Biochemist: How does a small protein grip a helical surface where greasy side chains lie among charged and polar ones? That is the problem posed by this site on a putative toxin-antitoxin system antitoxin component, TIGR02293 family, from Cyclonatronum.

The target sequence is MVHQIRPLMSDPKHINILEDTAVPYLSDKTSRKFLSMARNGLTISELNQLMESAPLTLSDWAHILCISERSLQRYQKSGHRFPVPESEKLLRIGQLFNKGRTVFGSDEKFFGWLKDRSAALGGESPLSLLDSIFGLDMVLDELMRIEHGVFA

The starting design, a 90-residue minibinder, is MTKKEQARKLGEKLLAFMKELGFSEEEALEKAGQVAKEIRLMSPFLTQRTINLLIDSYKEEFVDEYKESNPEIAEKFEKFFEEVKKEFSQ

In silico complex, binder last:
């Protein structure tokens, strides 16, 4: 459920520049925590935790990570620490899922939307776009439009 | 222990600890609440390993904030976070 909270006040130099970003603003201290986590590297244990929270298939996760299912299965069997780019993507995927759950109000609605083809996204599903940081940004932008469209 | 329970437990412990140290309820609630919120934001990725990394990061943050103005308080924060890390490891 999205509520009408942030009317843009008459401070255009501050609000318009910041409110149009695709990613929700995080404080510097919180961003430093995410940065430190990405630099340390997520492991397969953290990926498994994320996977347990979402009704997505192994094939879906392999797509998101841009690896084969065979490689992902091998990581699950023998362990793995993801390098910075993959760790950062996974952290952003977790943030996207948190945001999507909030916008749609339930797991069922959010993941249904994530899997369905979308005209707003050029006929692709949001899920299909998550193999790319640009695609992730497009999906986040669409979530923000859905949330803010309630304000009009 | 669930991820939500870990965030709540750390927040509650930090809140109580800061009040014992003489911080105002307002400041203690603000800082403990922020810690709890940040751990909840990380909830999709909370494992024993990442909880330890986060606790170490909070230890550094709180120690650094007070080490010049009140070294005794900084030392107490260091001990507090080390004790919490041990507790969450069990």
């Amino acid at each position: 459920m999205v509520h009408q909270i942030r009317p843009l006040m008459s401070d255009p130099k501050h609000i318009n520049i910041l409110e149009d970003t695709a990613v929700p603003y995080l404080s510097d201290k919180t961003s430093r925590k995410f940065l430190s986590m990405a630099r340390n590297g997520l492991t397969i244990s953290e990926l498994n935790q994320l996977m347990e929270s979402a009704p997505l298939t192994l094939s879906d996760w392999a797509h998101i990570l841009c690896i084969s299912e065979r490689s992902l299965q091998r990581y699950q069997k023998s362990g793995h620490r993801f390098p910075v780019p993959e760790s950062e993507k996974l952290l952003r995927i977790g943030q996207l899922f948190n945001k999507g759950r909030t916008v749609f109000g339930s797991d069922e609605k959010f993941f249904g939307w994530l899997k369905d083809r979308s005209a707003a996204l050029g006929g692709e599903s949001p899920l299909s776009l998550l193999d790319s940081i640009f695609g992730l940004d497009m999906v986040l932008d669409e979530l923000m439009r859905i949330e803010h469209g309630v304000f009009a | 222990m669930t991820k939500k329970e870990q965030a709540r437990k750390l927040g509650e412990k930090l809140l109580a600890f800061m009040k014992e140290l003489g911080f105002s309820e307002e400041e203690a609630l603000e800082k403990a609440g922020q810690v709890a919120k940040e751990i909840r934001l990380m909830s999709p990725f909370l494992t024993q390993r990442t909880i330890n990394l986060l606790i170490d990061s909070y230890k550094e943050e709180f120690v650094d904030e007070y080490k010049e103005s009140n070294p005794e308080i900084a030392e107490k924060f260091e001990k507090f976070f080390e004790e919490v890390k041990k507790e969450f490891s069990q």

Structural biologist: Every structure and binding outcome here is a computed prediction, with nothing measured. The binder presents its second and third helices and the loop between them. Each candidate is compared with the parent, meaning the best design so far.

Biochemist: What happens with T50L? The binder's Thr50, in helix 3, rests against target Met37 and Glu46.

Structural biologist: It is inferior by the score, so threonine stays. Leucine keeps both neighbours, but the binder sits differently. A larger, wholly nonpolar side chain may fit poorly beside that carboxylate.

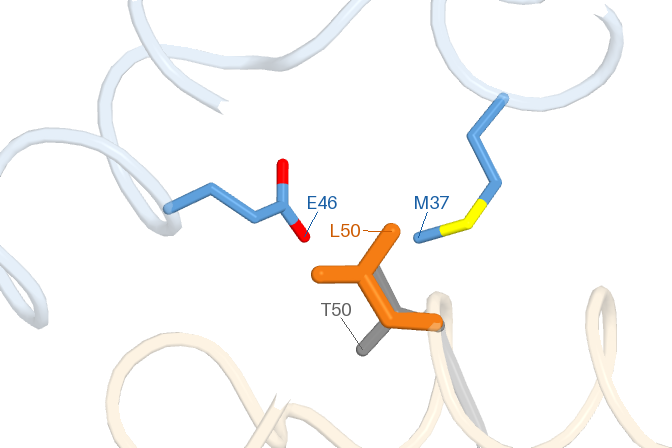
T50L beside target Met37 and Glu46, the old binder overlaid on the new pose, with the old side chain gray, the new one orange and target residues blue. Dashes in these pictures mark polar contacts in a single prediction; the description keeps to bonds found in a majority of the models.

Biochemist: And Q34N, where the binder's Gln34, in helix 2, grazes target Ser27 and Thr30?

Structural biologist: That is predicted to be neutral and is not kept. The shorter amide makes no lasting contact, suggesting those glancing encounters contribute little.

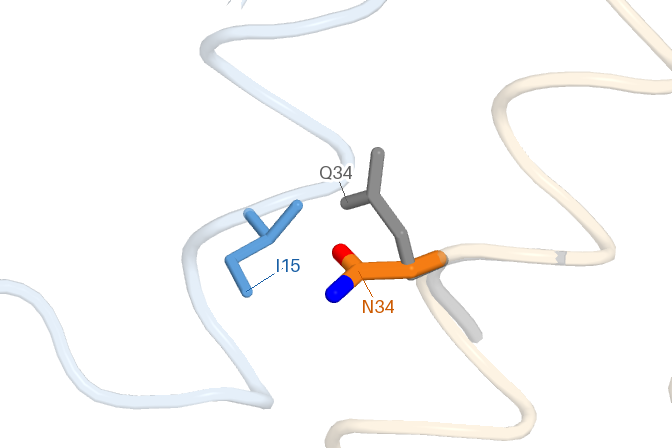
Q34N with target Ile15, the old binder overlaid on the new pose.

Biochemist: Further along that helix, Met42 lies against the target's Phe34, Met37 and Leu91. What does M42F do?

Structural biologist: Computed binding goes up, and this becomes the parent. Phe42 keeps Phe34 and Met37 and trades Leu91 for target Lys33, which also forms a salt bridge with binder Glu38. A rigid ring probably covers this hydrophobic patch better than flexible methionine.

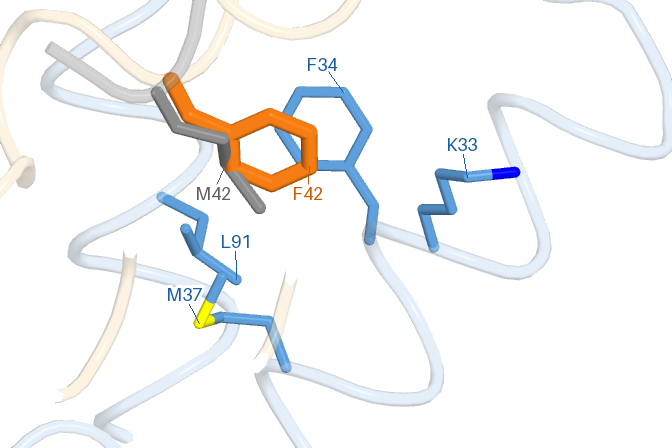
M42F with target Lys33, Phe34, Met37 and Leu91.

Biochemist: Its neighbour Ser43 only brushes target Asn98. How does S43F fare?

Structural biologist: It outperforms the parent in silico and is carried forward. The ring merely skims target Gln49, so direct contact hardly explains the gain. Binder Glu38 now also nestles against target Lys33, hinting at an indirect effect on how the helix sits.

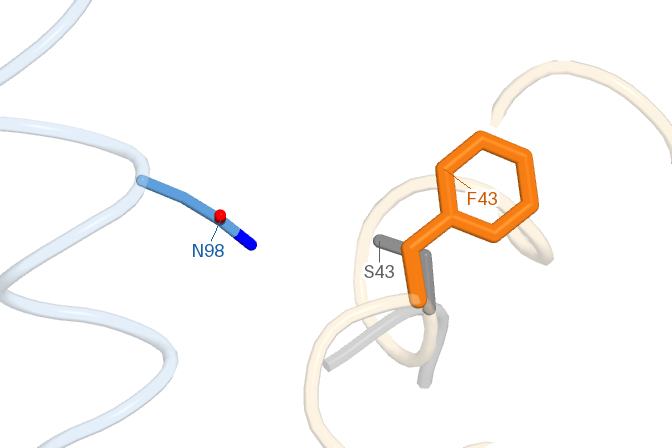
S43F with target Asn98.

Biochemist: In this parent, binder Gln34 has no stable partner. What about Q34Y?

Structural biologist: Computed binding is essentially unchanged, so glutamine remains. Tyrosine hydrogen-bonds to target Lys33, and binder Arg40 to the backbone of target Asp20. Exposed hydrogen bonds may do little more than replace those made with water.

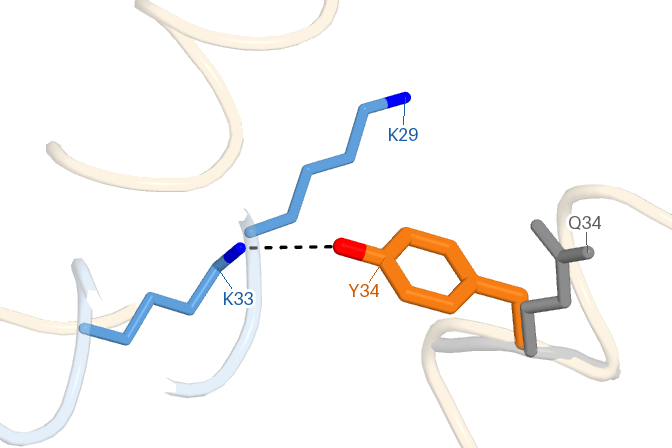
Q34Y with target Lys29 and Lys33, the old binder overlaid on the new pose.

Biochemist: E38R reverses a charge in helix 2. Glu38 hydrogen-bonds to target Thr30, backbone included, and lies along Thr30 and Lys33, pairing with the lysine's charge.

Structural biologist: That is predicted to be strongly deleterious and is dropped. Arginine makes only fleeting contact with target Lys29 and Thr30, and a hydrogen bond from binder Ser57 to Lys33 does not compensate. The likely cost is losing the carboxylate's bonds while bringing positive charge toward two lysines.

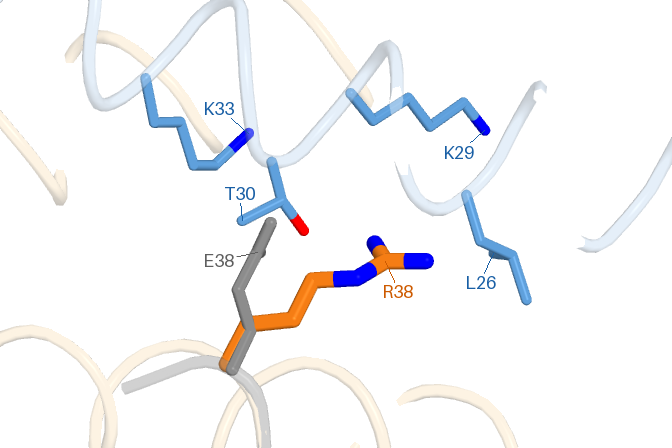
E38R with target Leu26, Lys29, Thr30 and Lys33.

Biochemist: What of E30L? The binder's Glu30, earlier in that helix, has no consistent target contact.

Structural biologist: It is level with the parent by the score and is not adopted. The binder's placement changes, but leucine finds no partner either, so its hydrophobic surface presumably goes unused.

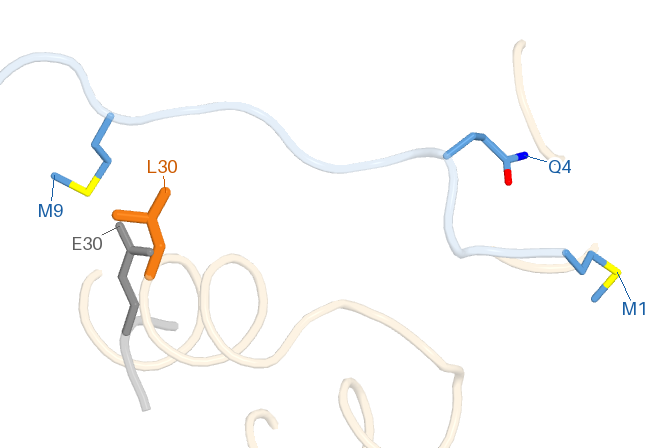
E30L with target Met1, Gln4 and Met9.

Biochemist: In the binder's loop, Phe45 touches target Leu42, Leu50, Leu90, Leu91 and Gly94. How does F45V compare?

Structural biologist: The replacement is predicted to be beneficial, giving a new parent. Valine contacts target Glu46, Leu50 and Leu91, while binder Pro44 gains target Asn98. A compact side chain may let the loop settle more comfortably, even though it reaches less of the leucine cluster.

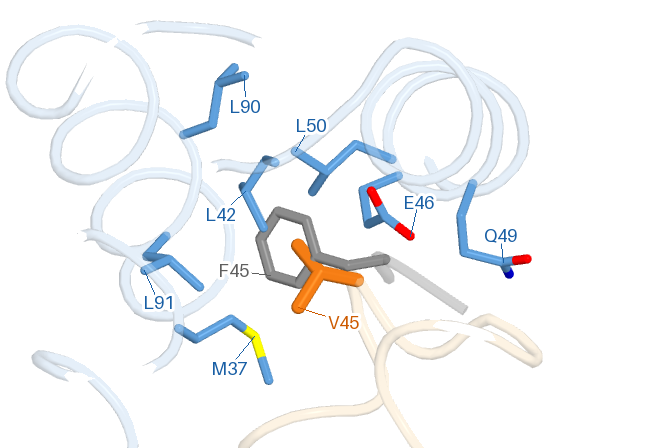
F45V with target Met37, Leu42, Glu46, Gln49, Leu50, Leu90 and Leu91.

Biochemist: And V45L, lengthening the side chain that now meets target Glu46, Leu50 and Leu91?

Structural biologist: It underperforms in silico, so valine is retained. Leucine keeps those partners and reaches target Leu42, while binder Thr47 exchanges target Ser45 for Gln49. With both leucine and phenylalanine trailing valine, I infer that the loop prefers a short, beta-branched residue here.

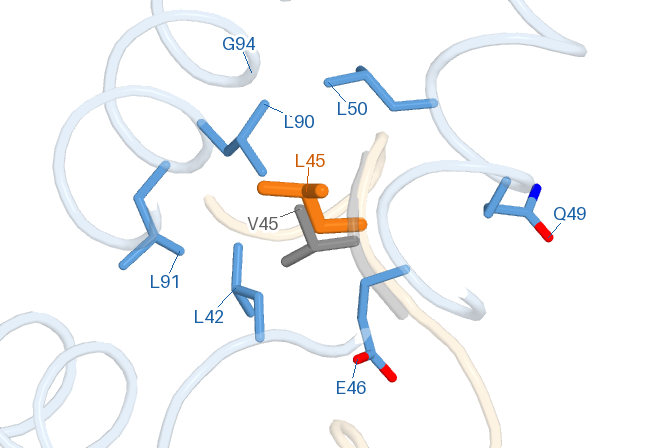
V45L with target Leu42, Glu46, Gln49, Leu50, Leu90, Leu91 and Gly94.

Biochemist: That loop's Thr47 sits against target Ser45 and Glu46, hydrogen-bonding to the glutamate. What follows from T47H?

Structural biologist: Computed binding goes down, and the parent stands. Histidine preserves those interactions, so the contacts offer no clear explanation. The binder does move, bringing its Lys31 near target Lys29, and that repulsion could contribute.

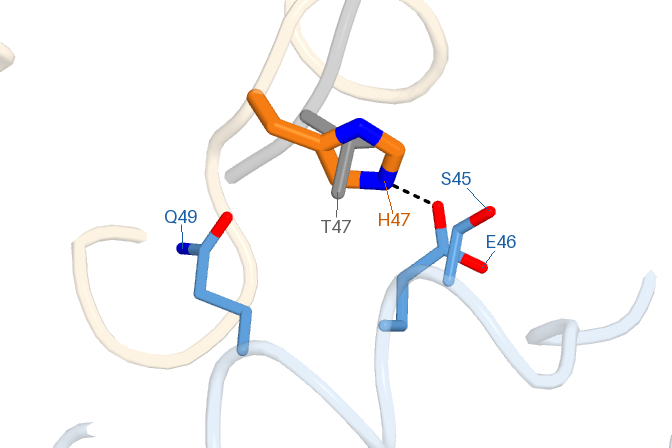
T47H with target Ser45, Glu46 and Gln49.

Biochemist: What does P44G do? The loop's Pro44 leans on target Gly94 and Asn98.

Structural biologist: It is predicted to be harmful, so proline stays. Glycine makes only slight contact with target Glu46, Gln49, Leu50 and Asn98. Removing the ring probably sacrifices both a snug fit and the stiffness that shapes the loop.

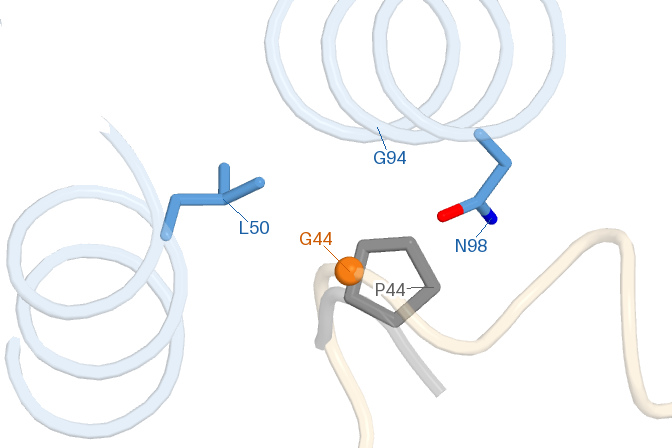
P44G with target Leu50, Gly94 and Asn98.

Biochemist: Consider F42E, at the binder ring covering target Lys33, Phe34 and Met37.

Structural biologist: This candidate is far inferior by the score and is discarded. The binder repositions, with Glu42 touching target Thr30, hydrogen-bonding to Gln95 and forming a salt bridge with Lys99. Binder Phe43 takes over the vacated patch, while Val45 loses target Leu50. The charge apparently avoids hydrophobic burial at the expense of the surrounding fit.

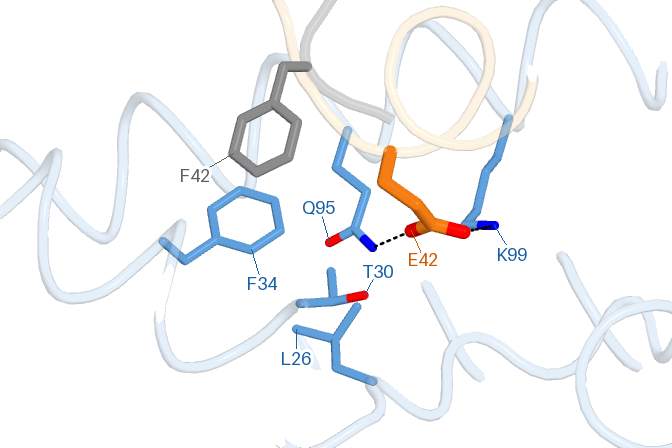
F42E with target Leu26, Thr30, Phe34, Gln95 and Lys99, the old binder overlaid on the new pose.

Biochemist: In the parent, Phe43 just grazes target Gln49. How does F43H do?

Structural biologist: Computed binding falls, and phenylalanine is kept. Histidine grazes Gln49 too, but binder Glu38 lies less closely against target Lys33, and target Leu91 passes from binder Val45 to Phe42. Since serine also trails phenylalanine, a large nonpolar residue may help position its neighbours.

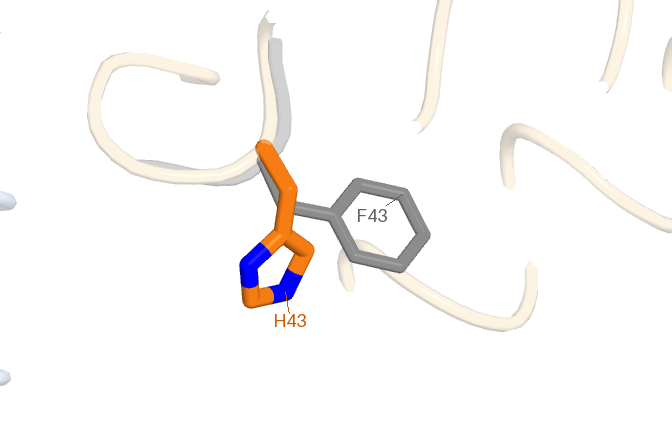
F43H, with no target residue near enough to be drawn.

Biochemist: What about F23M, in an earlier binder loop where Phe23 makes no sustained target contact?

Structural biologist: It is predicted to be harmless but brings no gain, leaving the parent unchanged. Methionine also stays clear of the target, which probably explains the indifference.

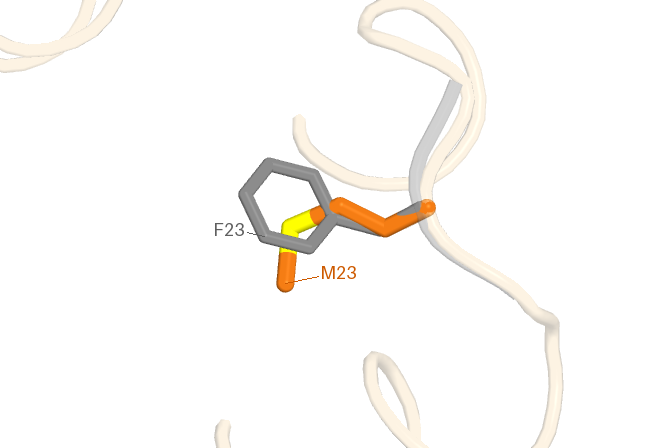
F23M, the old binder overlaid on the new pose, with no target residue near enough to be drawn.

Biochemist: And K3M? The binder's Lys3, in helix 1, lightly touches target Gln49.

Structural biologist: It matches the parent in silico and is not taken up. Methionine loses that touch, which seems to have mattered little.

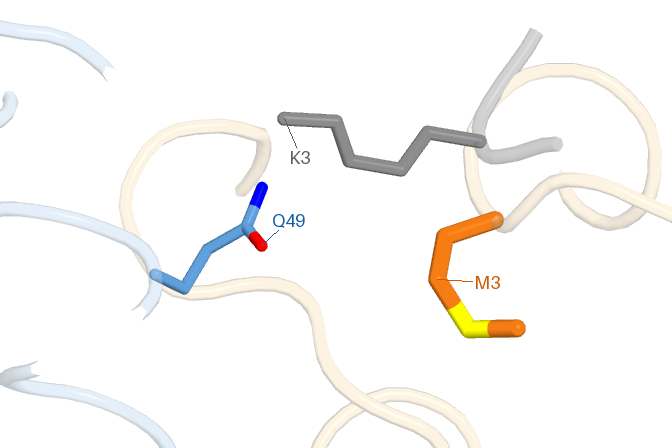
K3M with target Gln49.

Biochemist: Which design comes out best overall?

Structural biologist: The one carrying M42F+S43F+F45V. It is far superior to the start by the score, and its interface is predicted with confidence.

Its sequence is MTKKEQARKLGEKLLAFMKELGFSEEEALEKAGQVAKEIRLFFPVLTQRTINLLIDSYKEEFVDEYKESNPEIAEKFEKFFEEVKKEFSQ

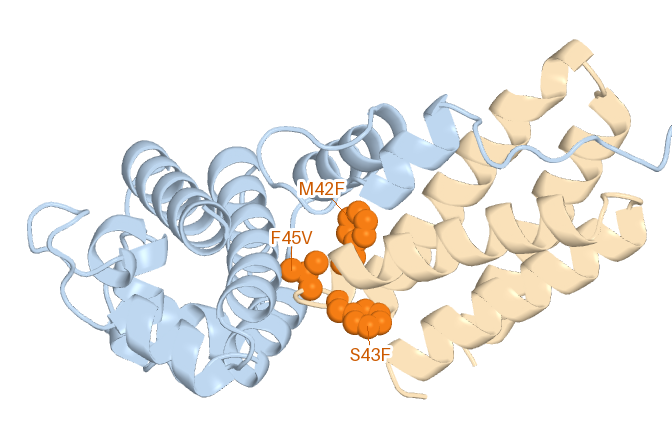
The whole final complex, with the target pale blue, the binder pale orange and side chains that differ from the start as orange spheres.

Biochemist: So what does this target want from a binder?

Structural biologist: The predictions favor a hydrophobic centre with well-matched polar edges. Binder position 42 suits an aromatic ring over target Phe34 and Met37, and position 43 a phenylalanine, probably for indirect support. The loop does best with rigid Pro44, compact Val45 against target Leu50 and Leu91, and small threonines at 47 and 50 beside target Glu46. Position 38 favors a carboxylate for target Thr30 and Lys33.

Other modelled contacts go untested by replacement: binder Leu41, Leu53 and Leu54 add packing, Arg49 pairs with target Glu46, and Glu61 with target Lys29 and Lys33.

The predictions argue against negative charge at binder position 42, positive charge at 38, glycine at 44, and extra bulk at 45, 47 or 50. Peripheral replacements at 3, 23, 30 and 34 make little computed difference, and added contacts alone do not promise better predicted binding.